Mutating a nanobody against a Chelativorans response regulator

The target is a response regulator from Chelativorans, or possibly one domain of it: MNQVLVVADSPILRIVVARTLERIYLKPIPVRPDVAVTTLASRRPSTVIFDAATDDEFLDPLLAELSRLRRGSQEVLPRVLMIEEPDQEDLKPGFAGLVDARIAKPITPDTLQPVIERLIGR

The starting binder is a nanobody of 114 residues: QVQLVESGGGLVQAEGSLRLSCLVSGDVFDLGVLGWYRQAPGKQREFVARIGVFGSTKYADSVRGRFTISKDNSKKTLYLQMGSLQPEDTAVYYCRLVAFGIYWGQGTQVTVSS

Backbone model:
Amino acid sequence: MNQVLVVADSPILRIVVARTLERIYLKPIPVRPDVAVTTLASRRPSTVIFDAATDDEFLDPLLAELSRLRRGSQEVLPRVLMIEEPDQEDLKPGFAGLVDARIAKPITPDTLQPVIERLIGR
Amino acid sequence: QVQLVESGGGLVQAEGSLRLSCLVSGDVFDLGVLGWYRQAPGKQREFVARIGVFGSTKYADSVRGRFTISKDNSKKTLYLQMGSLQPEDTAVYYCRLVAFGIYWGQGTQVTVSS
Repeated sequence: MNQVLVVADSPILRIVVARTLERIYLKPIPVRPDVAVTTLASRRPSTVIFDAATDDEFLDPLLAELSRLRRGSQEVLPRVLMIEEPDQEDLKPGFAGLVDARIAKPITPDTLQPVIERLIGR
Repeated sequence: QVQLVESGGGLVQAEGSLRLSCLVSGDVFDLGVLGWYRQAPGKQREFVARIGVFGSTKYADSVRGRFTISKDNSKKTLYLQMGSLQPEDTAVYYCRLVAFGIYWGQGTQVTVSS
């Protein structure tokens, strides 16, 4: 299972992440936030990368579903990478422990790739 | 199927109070961000309040301190307690849920007389 859900409102961010994933032979599923939860449920990716700047209205349901999926798994899957602003506040307490890795903006394929490789155990 | 049904609207005098309810059918209530929007005649639909999955709330500046959003997960019901109502609060109030999609109720009329 090499699918990676990429959730961001910024088209540029979706592109940078997708290109990085393709470099390392992963399959990006870039989506806008409003379809993220539906895509998570239908595609069942092994990894989710999301932009923490996503509006709470779309982010909360995504994080709640991720939390539910991880509780039901012997392996802690999907793996979760958060892309954040500098000085990003922590996620709400109900989502503590959900994020496996974090990377601050600005990102490039070169700065993002080693973070993804460590997250997925390469 | 997901349905949202608002109730509790009506006619009230200025400075009065109303409590709106929104009953949600379907198994999405616990995963959803729930909110209230309103639309006065001739105006665009505007945000009023929303409540997150774990209970965090957000309000429009125009209603903060006067309105309180809440929910009851066991009854699958969203509430809006409206106090200190003014004529400019007159609108159709809509329930909104964001989960595995974006869902709207059909609205309930609130009319505040002076």

Residues are numbered sequentially along each chain, not by an antibody scheme. All structures and binding changes described here are computed predictions rather than experimental observations.

The site is largely helical and rich in acidic residues, including the target's Asp55, Asp56, Glu57, Asp60 and Glu65. Its Val37, Ala41, Phe58, Pro61, Ala64 and Phe95 offer nonpolar surface, while Thr38 adds a polar group and Lys92 a positive charge. The nanobody meets the site with all three binding loops, CDR1, CDR2 and CDR3. Each candidate carries one mutation to the running best, which at first is the starting binder.

The first candidate changes arginine 96 to leucine in CDR3, where the arginine forms a salt bridge with the target's Glu57. This variant is predicted to bind the target far worse. It has no reliable bound pose, so its contacts are unknown, but leucine cannot pair with a carboxylate, and the lost charge is the likely cause.

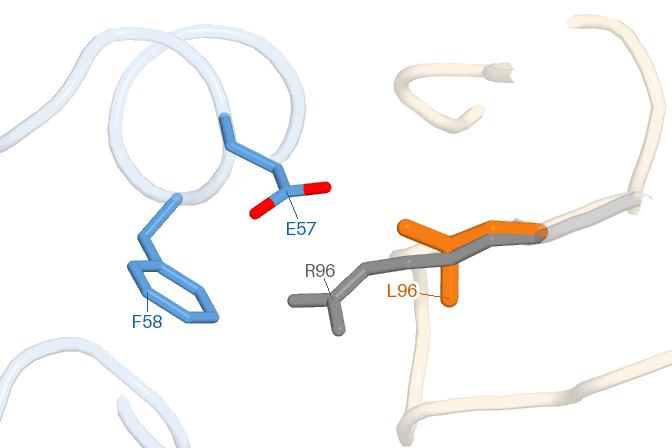
Arginine 96 to leucine, overlaid on the earlier pose, with the old side chain in gray, the new one in orange and target Glu57 and Phe58 in blue. Throughout, dashed lines are the polar contacts of just the one model drawn; a bond that most other predictions lack is treated as absent in the text.

Also in CDR3, isoleucine 102 to proline replaces a side chain that rests against the target's Phe58. Predicted binding worsens sharply, and the nanobody cannot be placed with confidence. Proline may both fit the aromatic ring poorly and distort the backbone.

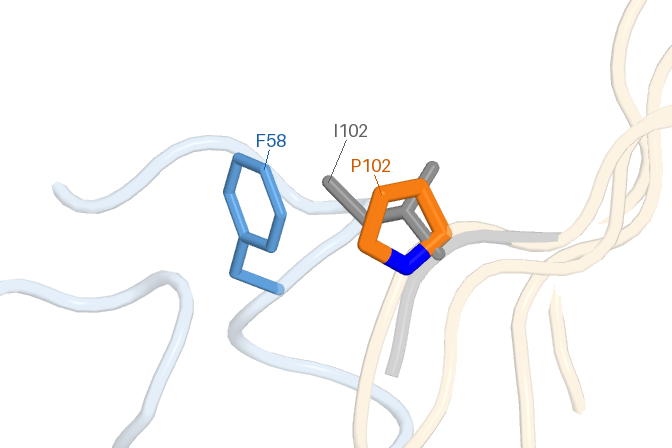
Isoleucine 102 to proline, overlaid on the earlier pose beside target Phe58.

Consider arginine 50 to aspartate. This CDR2 arginine forms a salt bridge with the target's Asp55 and lies against Glu57. The mutation badly hurts modelled binding, leaving no dependable pose. It probably exchanges attraction for repulsion at an acidic patch.

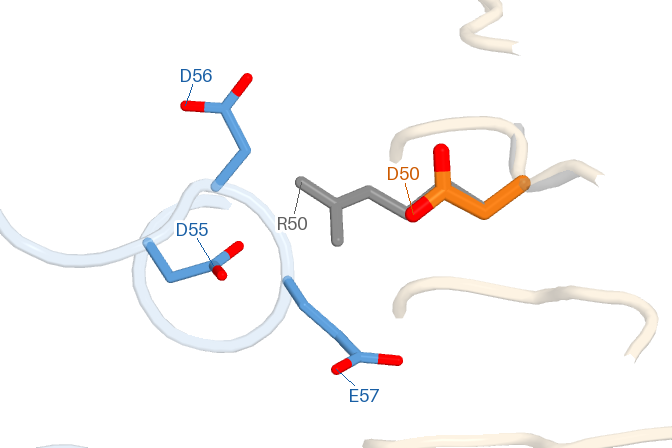
Arginine 50 to aspartate, overlaid on the earlier pose near target Asp55, Asp56 and Glu57.

In CDR1, leucine 31 to methionine alters a residue that touches the target's Ala64. The variant is predicted to bind better and becomes the running best. Met31 contacts the target's Pro61 instead, perhaps because its unbranched, flexible side chain settles more easily against that ring.

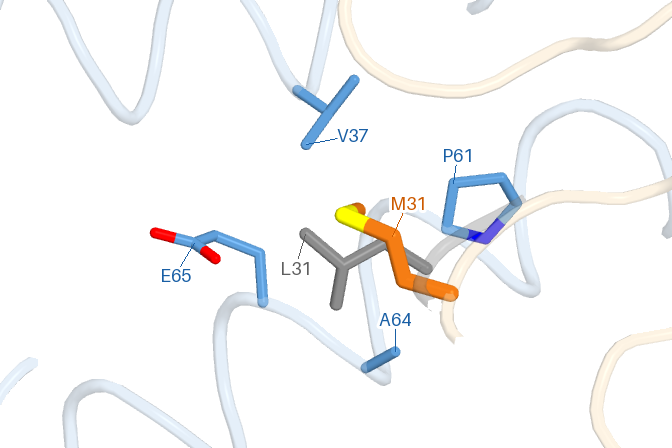
Leucine 31 to methionine, with target Val37, Pro61, Ala64 and Glu65.

In the same loop, valine 33 to leucine enlarges a side chain that sits against the target's Glu57, Asp60 and Pro61. Computed binding falls steeply, and no convincing complex emerges. With the valine already closely surrounded, there may be no room for a longer residue.

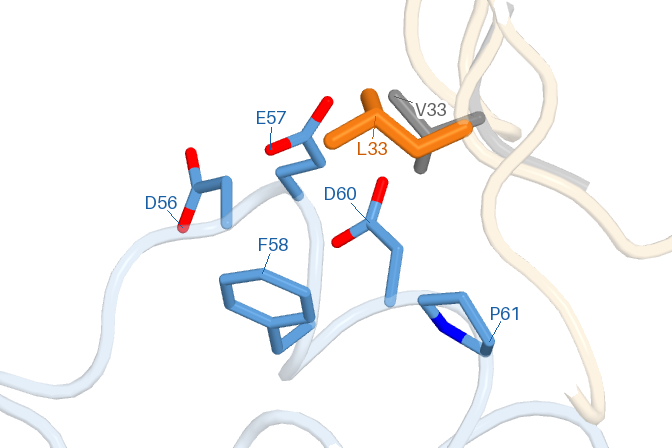
Valine 33 to leucine, overlaid on the earlier pose near target Glu57, Asp60 and Pro61.

Next comes phenylalanine 100 to valine in CDR3, where the ring contacts the target's Val37, Ala41 and Glu65. The mutation makes little difference to predicted binding, and Phe100 stays. Val100 keeps the Val37 contact and makes a backbone hydrogen bond with the target's Thr38. Elsewhere, the binder's Met31 moves from Pro61 to Ala64 and Arg68 on the target, and its Ile102 loses touch with Phe58. The gains and losses plausibly cancel.

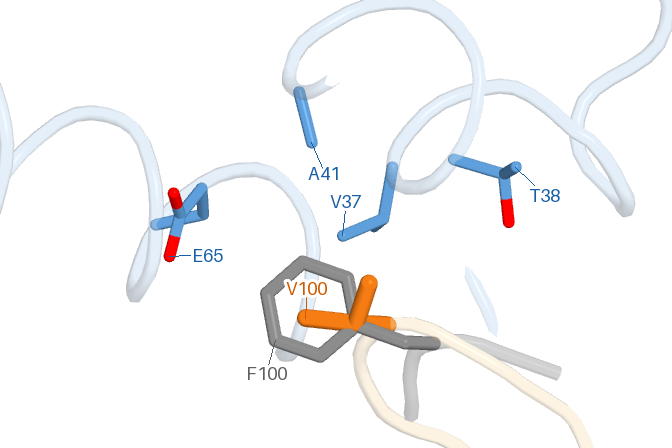
Phenylalanine 100 to valine, with target Val37, Thr38, Ala41 and Glu65.

Isoleucine 102 to leucine moves the branch point of the side chain that meets the target's Phe58. This variant is expected to bind far worse, and its placement is uncertain. Since leucine and proline both fare badly, nonpolar character alone seems insufficient here. Isoleucine's particular shape may support the contact or the loop.

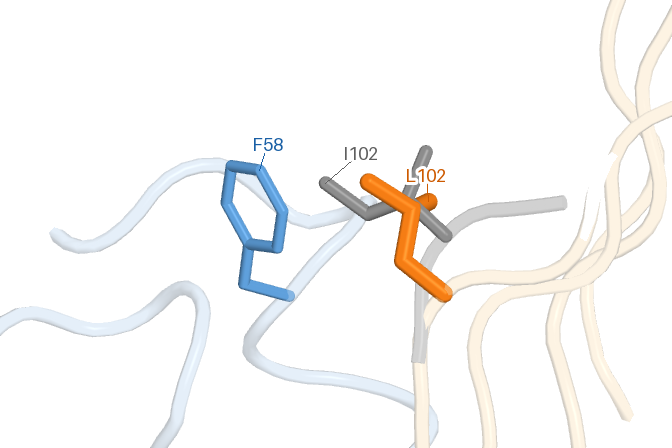
Isoleucine 102 to leucine, beside target Phe58.

Valine 98 to phenylalanine puts an aromatic ring where CDR3 lies against the target's Glu57 and Phe58. Modelled binding worsens greatly, with no trustworthy pose. The ring is probably too large for the space that valine fills.

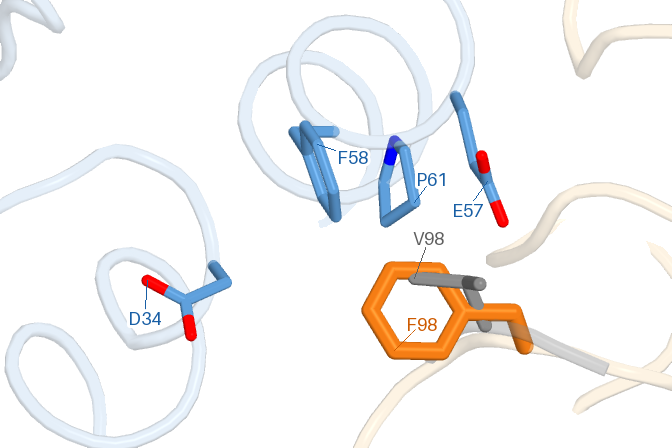
Valine 98 to phenylalanine, with target Asp34, Glu57, Phe58 and Pro61.

Now take glycine 101 to histidine, at a CDR3 position that only grazes the target's Thr38. The mutation hurts predicted binding and is set aside. Histidine likewise just brushes Thr38, while the binder's Met31 loses its contact with the target's Pro61. The local contacts do not explain the decline, though replacing a flexible glycine could shift how the nanobody sits.

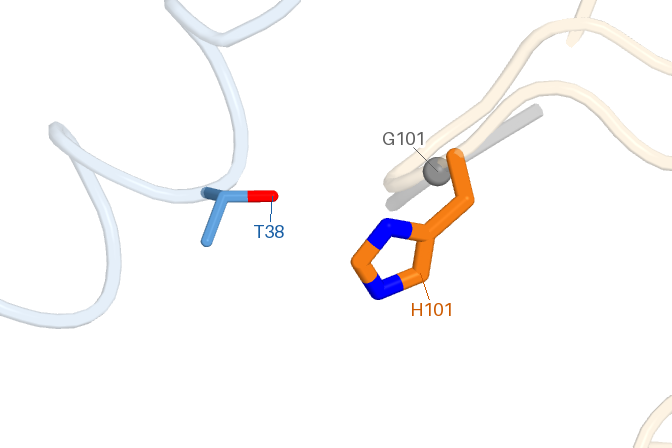
Glycine 101 to histidine, beside target Thr38.

Arginine 50 to tyrosine places a neutral aromatic residue where arginine pairs with the target's Asp55 and touches Glu57. The variant is computed to bind far worse and has no well-defined pose. Tyrosine adds no negative charge, which suggests that losing arginine is costly even without repulsion.

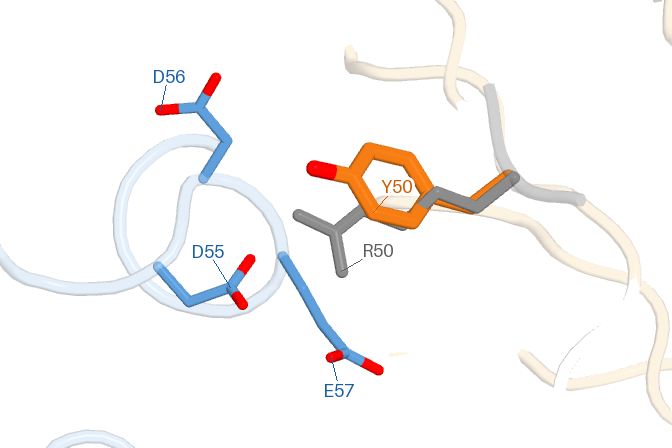
Arginine 50 to tyrosine, with target Asp55, Asp56 and Glu57.

Arginine 50 to histidine offers the same target residues, Asp55 and Glu57, a smaller polar ring. Predicted binding again drops sharply, and the contacts cannot be assigned. Histidine is shorter than arginine and mostly uncharged at neutral pH, so it probably lacks both the reach and the charge for the salt bridge.

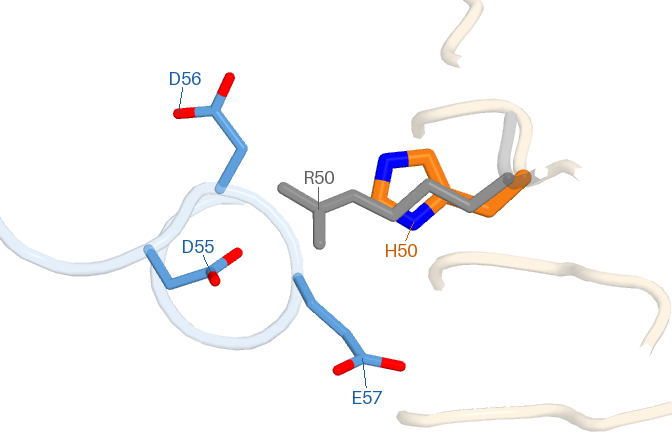
Arginine 50 to histidine, with target Asp55, Asp56 and Glu57.

Turn to valine 33 to tyrosine, at the CDR1 position that meets the target's Glu57, Asp60 and Pro61. The mutation severely hurts modelled binding, and no reliable arrangement is found. Together with the leucine result, this points to a tight limit on size.

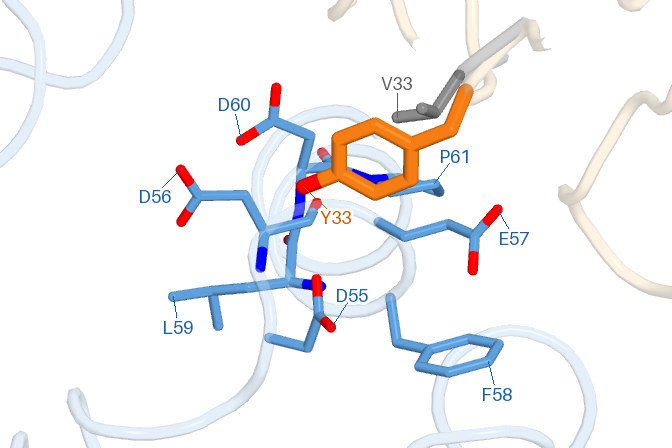
Valine 33 to tyrosine, overlaid on the earlier pose along target residues Asp55 to Pro61.

Valine 98 to leucine adds a single carbon to the side chain facing the target's Glu57 and Phe58. This variant is predicted to bind far worse, with its position on the target unresolved. Like phenylalanine, leucine extends farther than valine and lacks its branch next to the backbone, so a compact shape appears to matter.

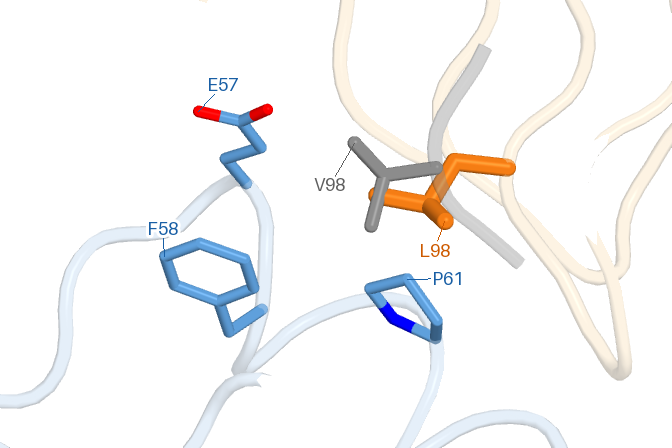
Valine 98 to leucine, with target Glu57, Phe58 and Pro61.

Valine 53 to proline changes a CDR2 residue that, in the running best, touches the target's Asp60 and makes a backbone hydrogen bond with it. Predicted binding improves, and this candidate, carrying Met31 and Pro53, becomes the running best. Pro53 lies against the target's Asp60 and Ala64, although the hydrogen bond is gone and the binder's Val33 no longer reaches Asp60. Proline may hold the loop in a suitable shape, which together with the added packing could outweigh those losses.

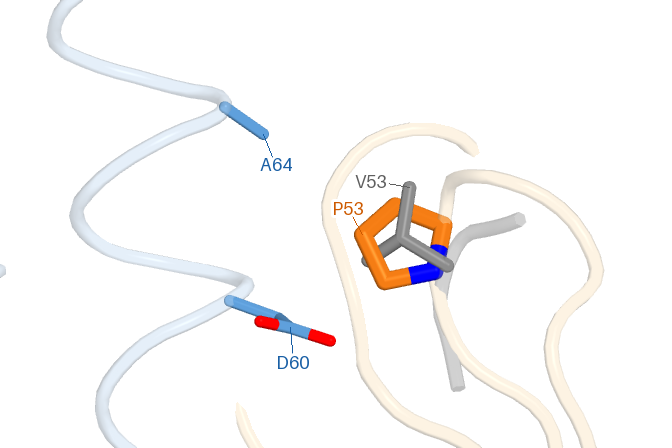
Valine 53 to proline, with target Asp60 and Ala64.

Consider next serine 56 to aspartate in CDR2, where the serine touches the target's Lys92 and forms a hydrogen bond with it. The mutation leaves computed binding about the same and is not kept. The new aspartate stays against Lys92 and forms a salt bridge, but it also sits near the target's Asp60. Repulsion from one neighbor likely offsets attraction to the other.

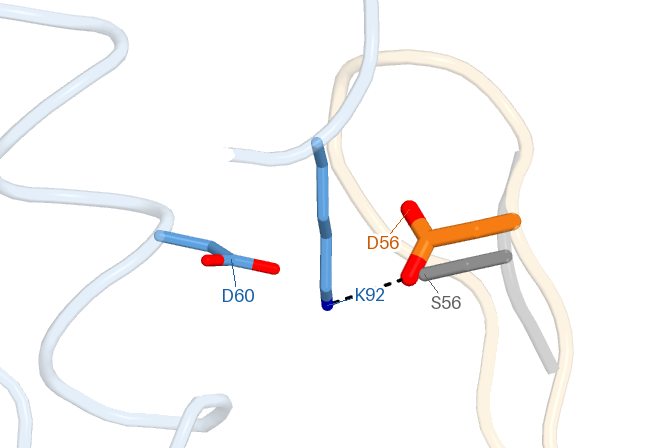
Serine 56 to aspartate, with target Asp60 and Lys92.

Phenylalanine 54 to proline removes a CDR2 aromatic ring that contacts the target's Ala64 and Phe95. The variant is expected to bind far worse. Pro54 still touches Phe95 but exchanges Ala64 for the target's Lys92. It probably buries less nonpolar surface, and a second proline directly after Pro53 may strain the loop.

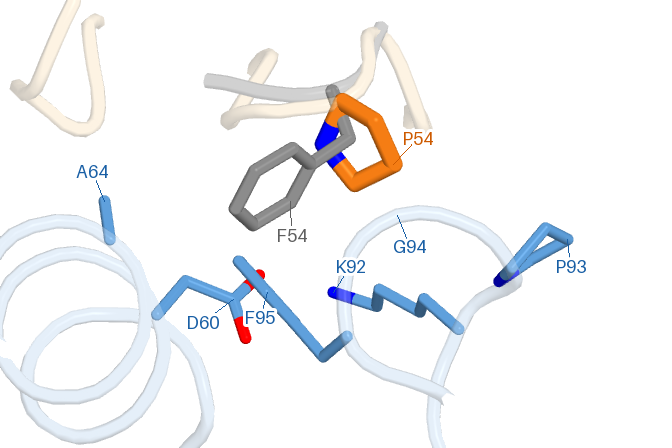
Phenylalanine 54 to proline, with target Asp60, Ala64 and Lys92 through Phe95.

Methionine 31 to leucine restores the starting residue where methionine now meets the target's Pro61. Predicted binding holds about level, and the running best keeps Met31. Leucine also contacts Pro61, while the binder's Phe100 loses a backbone hydrogen bond with the target's Thr38. Methionine's earlier advantage seems to depend on context, since with Pro53 present either residue reaches Pro61.

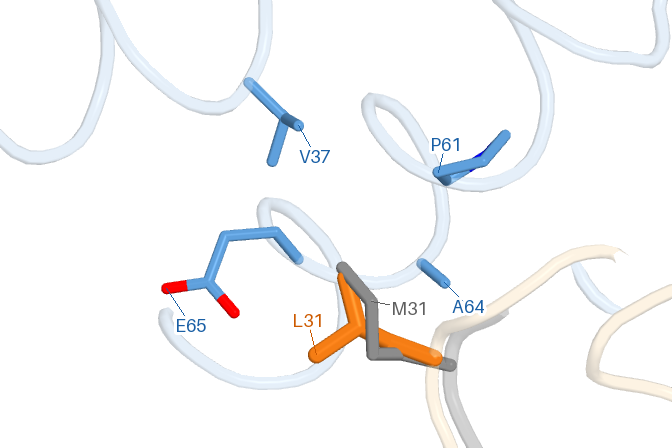
Methionine 31 to leucine, with target Val37, Pro61, Ala64 and Glu65.

Take arginine 96 to glycine, which removes the side chain paired with the target's Glu57. The mutation greatly hurts predicted binding and yields no credible pose. Glycine may also loosen the backbone, but the missing salt bridge is the simplest explanation that covers leucine as well.

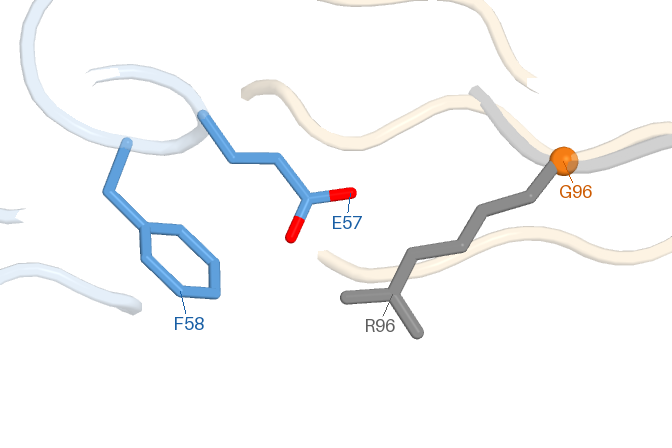
Arginine 96 to glycine, overlaid on the earlier pose near target Glu57 and Phe58.

The best design overall combines leucine 31 to methionine with valine 53 to proline: QVQLVESGGGLVQAEGSLRLSCLVSGDVFDMGVLGWYRQAPGKQREFVARIGPFGSTKYADSVRGRFTISKDNSKKTLYLQMGSLQPEDTAVYYCRLVAFGIYWGQGTQVTVSS

It is predicted to bind far better than the starting nanobody, though confidence in its modelled interface is only moderate.

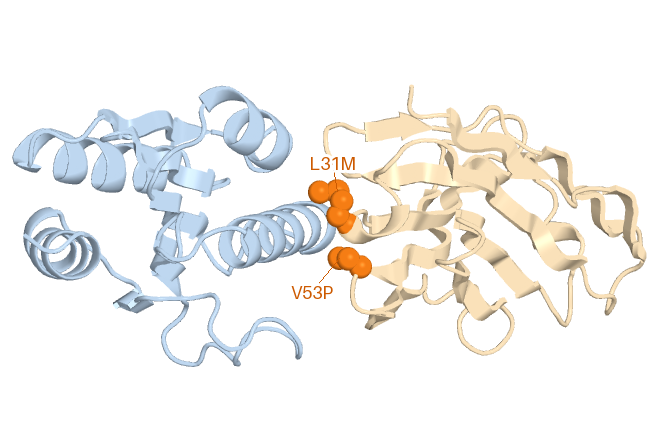
The final complex, with the target in pale blue, the binder in pale orange and the mutated side chains, Met31 and Pro53, as orange spheres.

Against this target, the predictions favor a binder that meets the acidic patch with long, positively charged side chains. In the final design, Arg50 pairs with the target's Asp55 and Asp56, and Arg96 with its Glu57. Around these salt bridges they favor closely fitting, beta-branched residues: Val33 against the target's Glu57 and Pro61, Val98 against Glu57 and Phe58, and Ile102 against Phe58. In CDR2 they favor Pro53 beside the target's Asp60 and Ala64, and the aromatic Phe54 against Ala64 and Phe95.

There is more latitude at binder position 31, where methionine and leucine fare alike once Pro53 is present, at 56, which accepts serine or aspartate, and at 100, which accepts phenylalanine or valine. The predictions argue against neutral or acidic replacements for the arginines, larger residues at 33 or 98, histidine in place of Gly101, leucine or proline at 102, and proline at 54.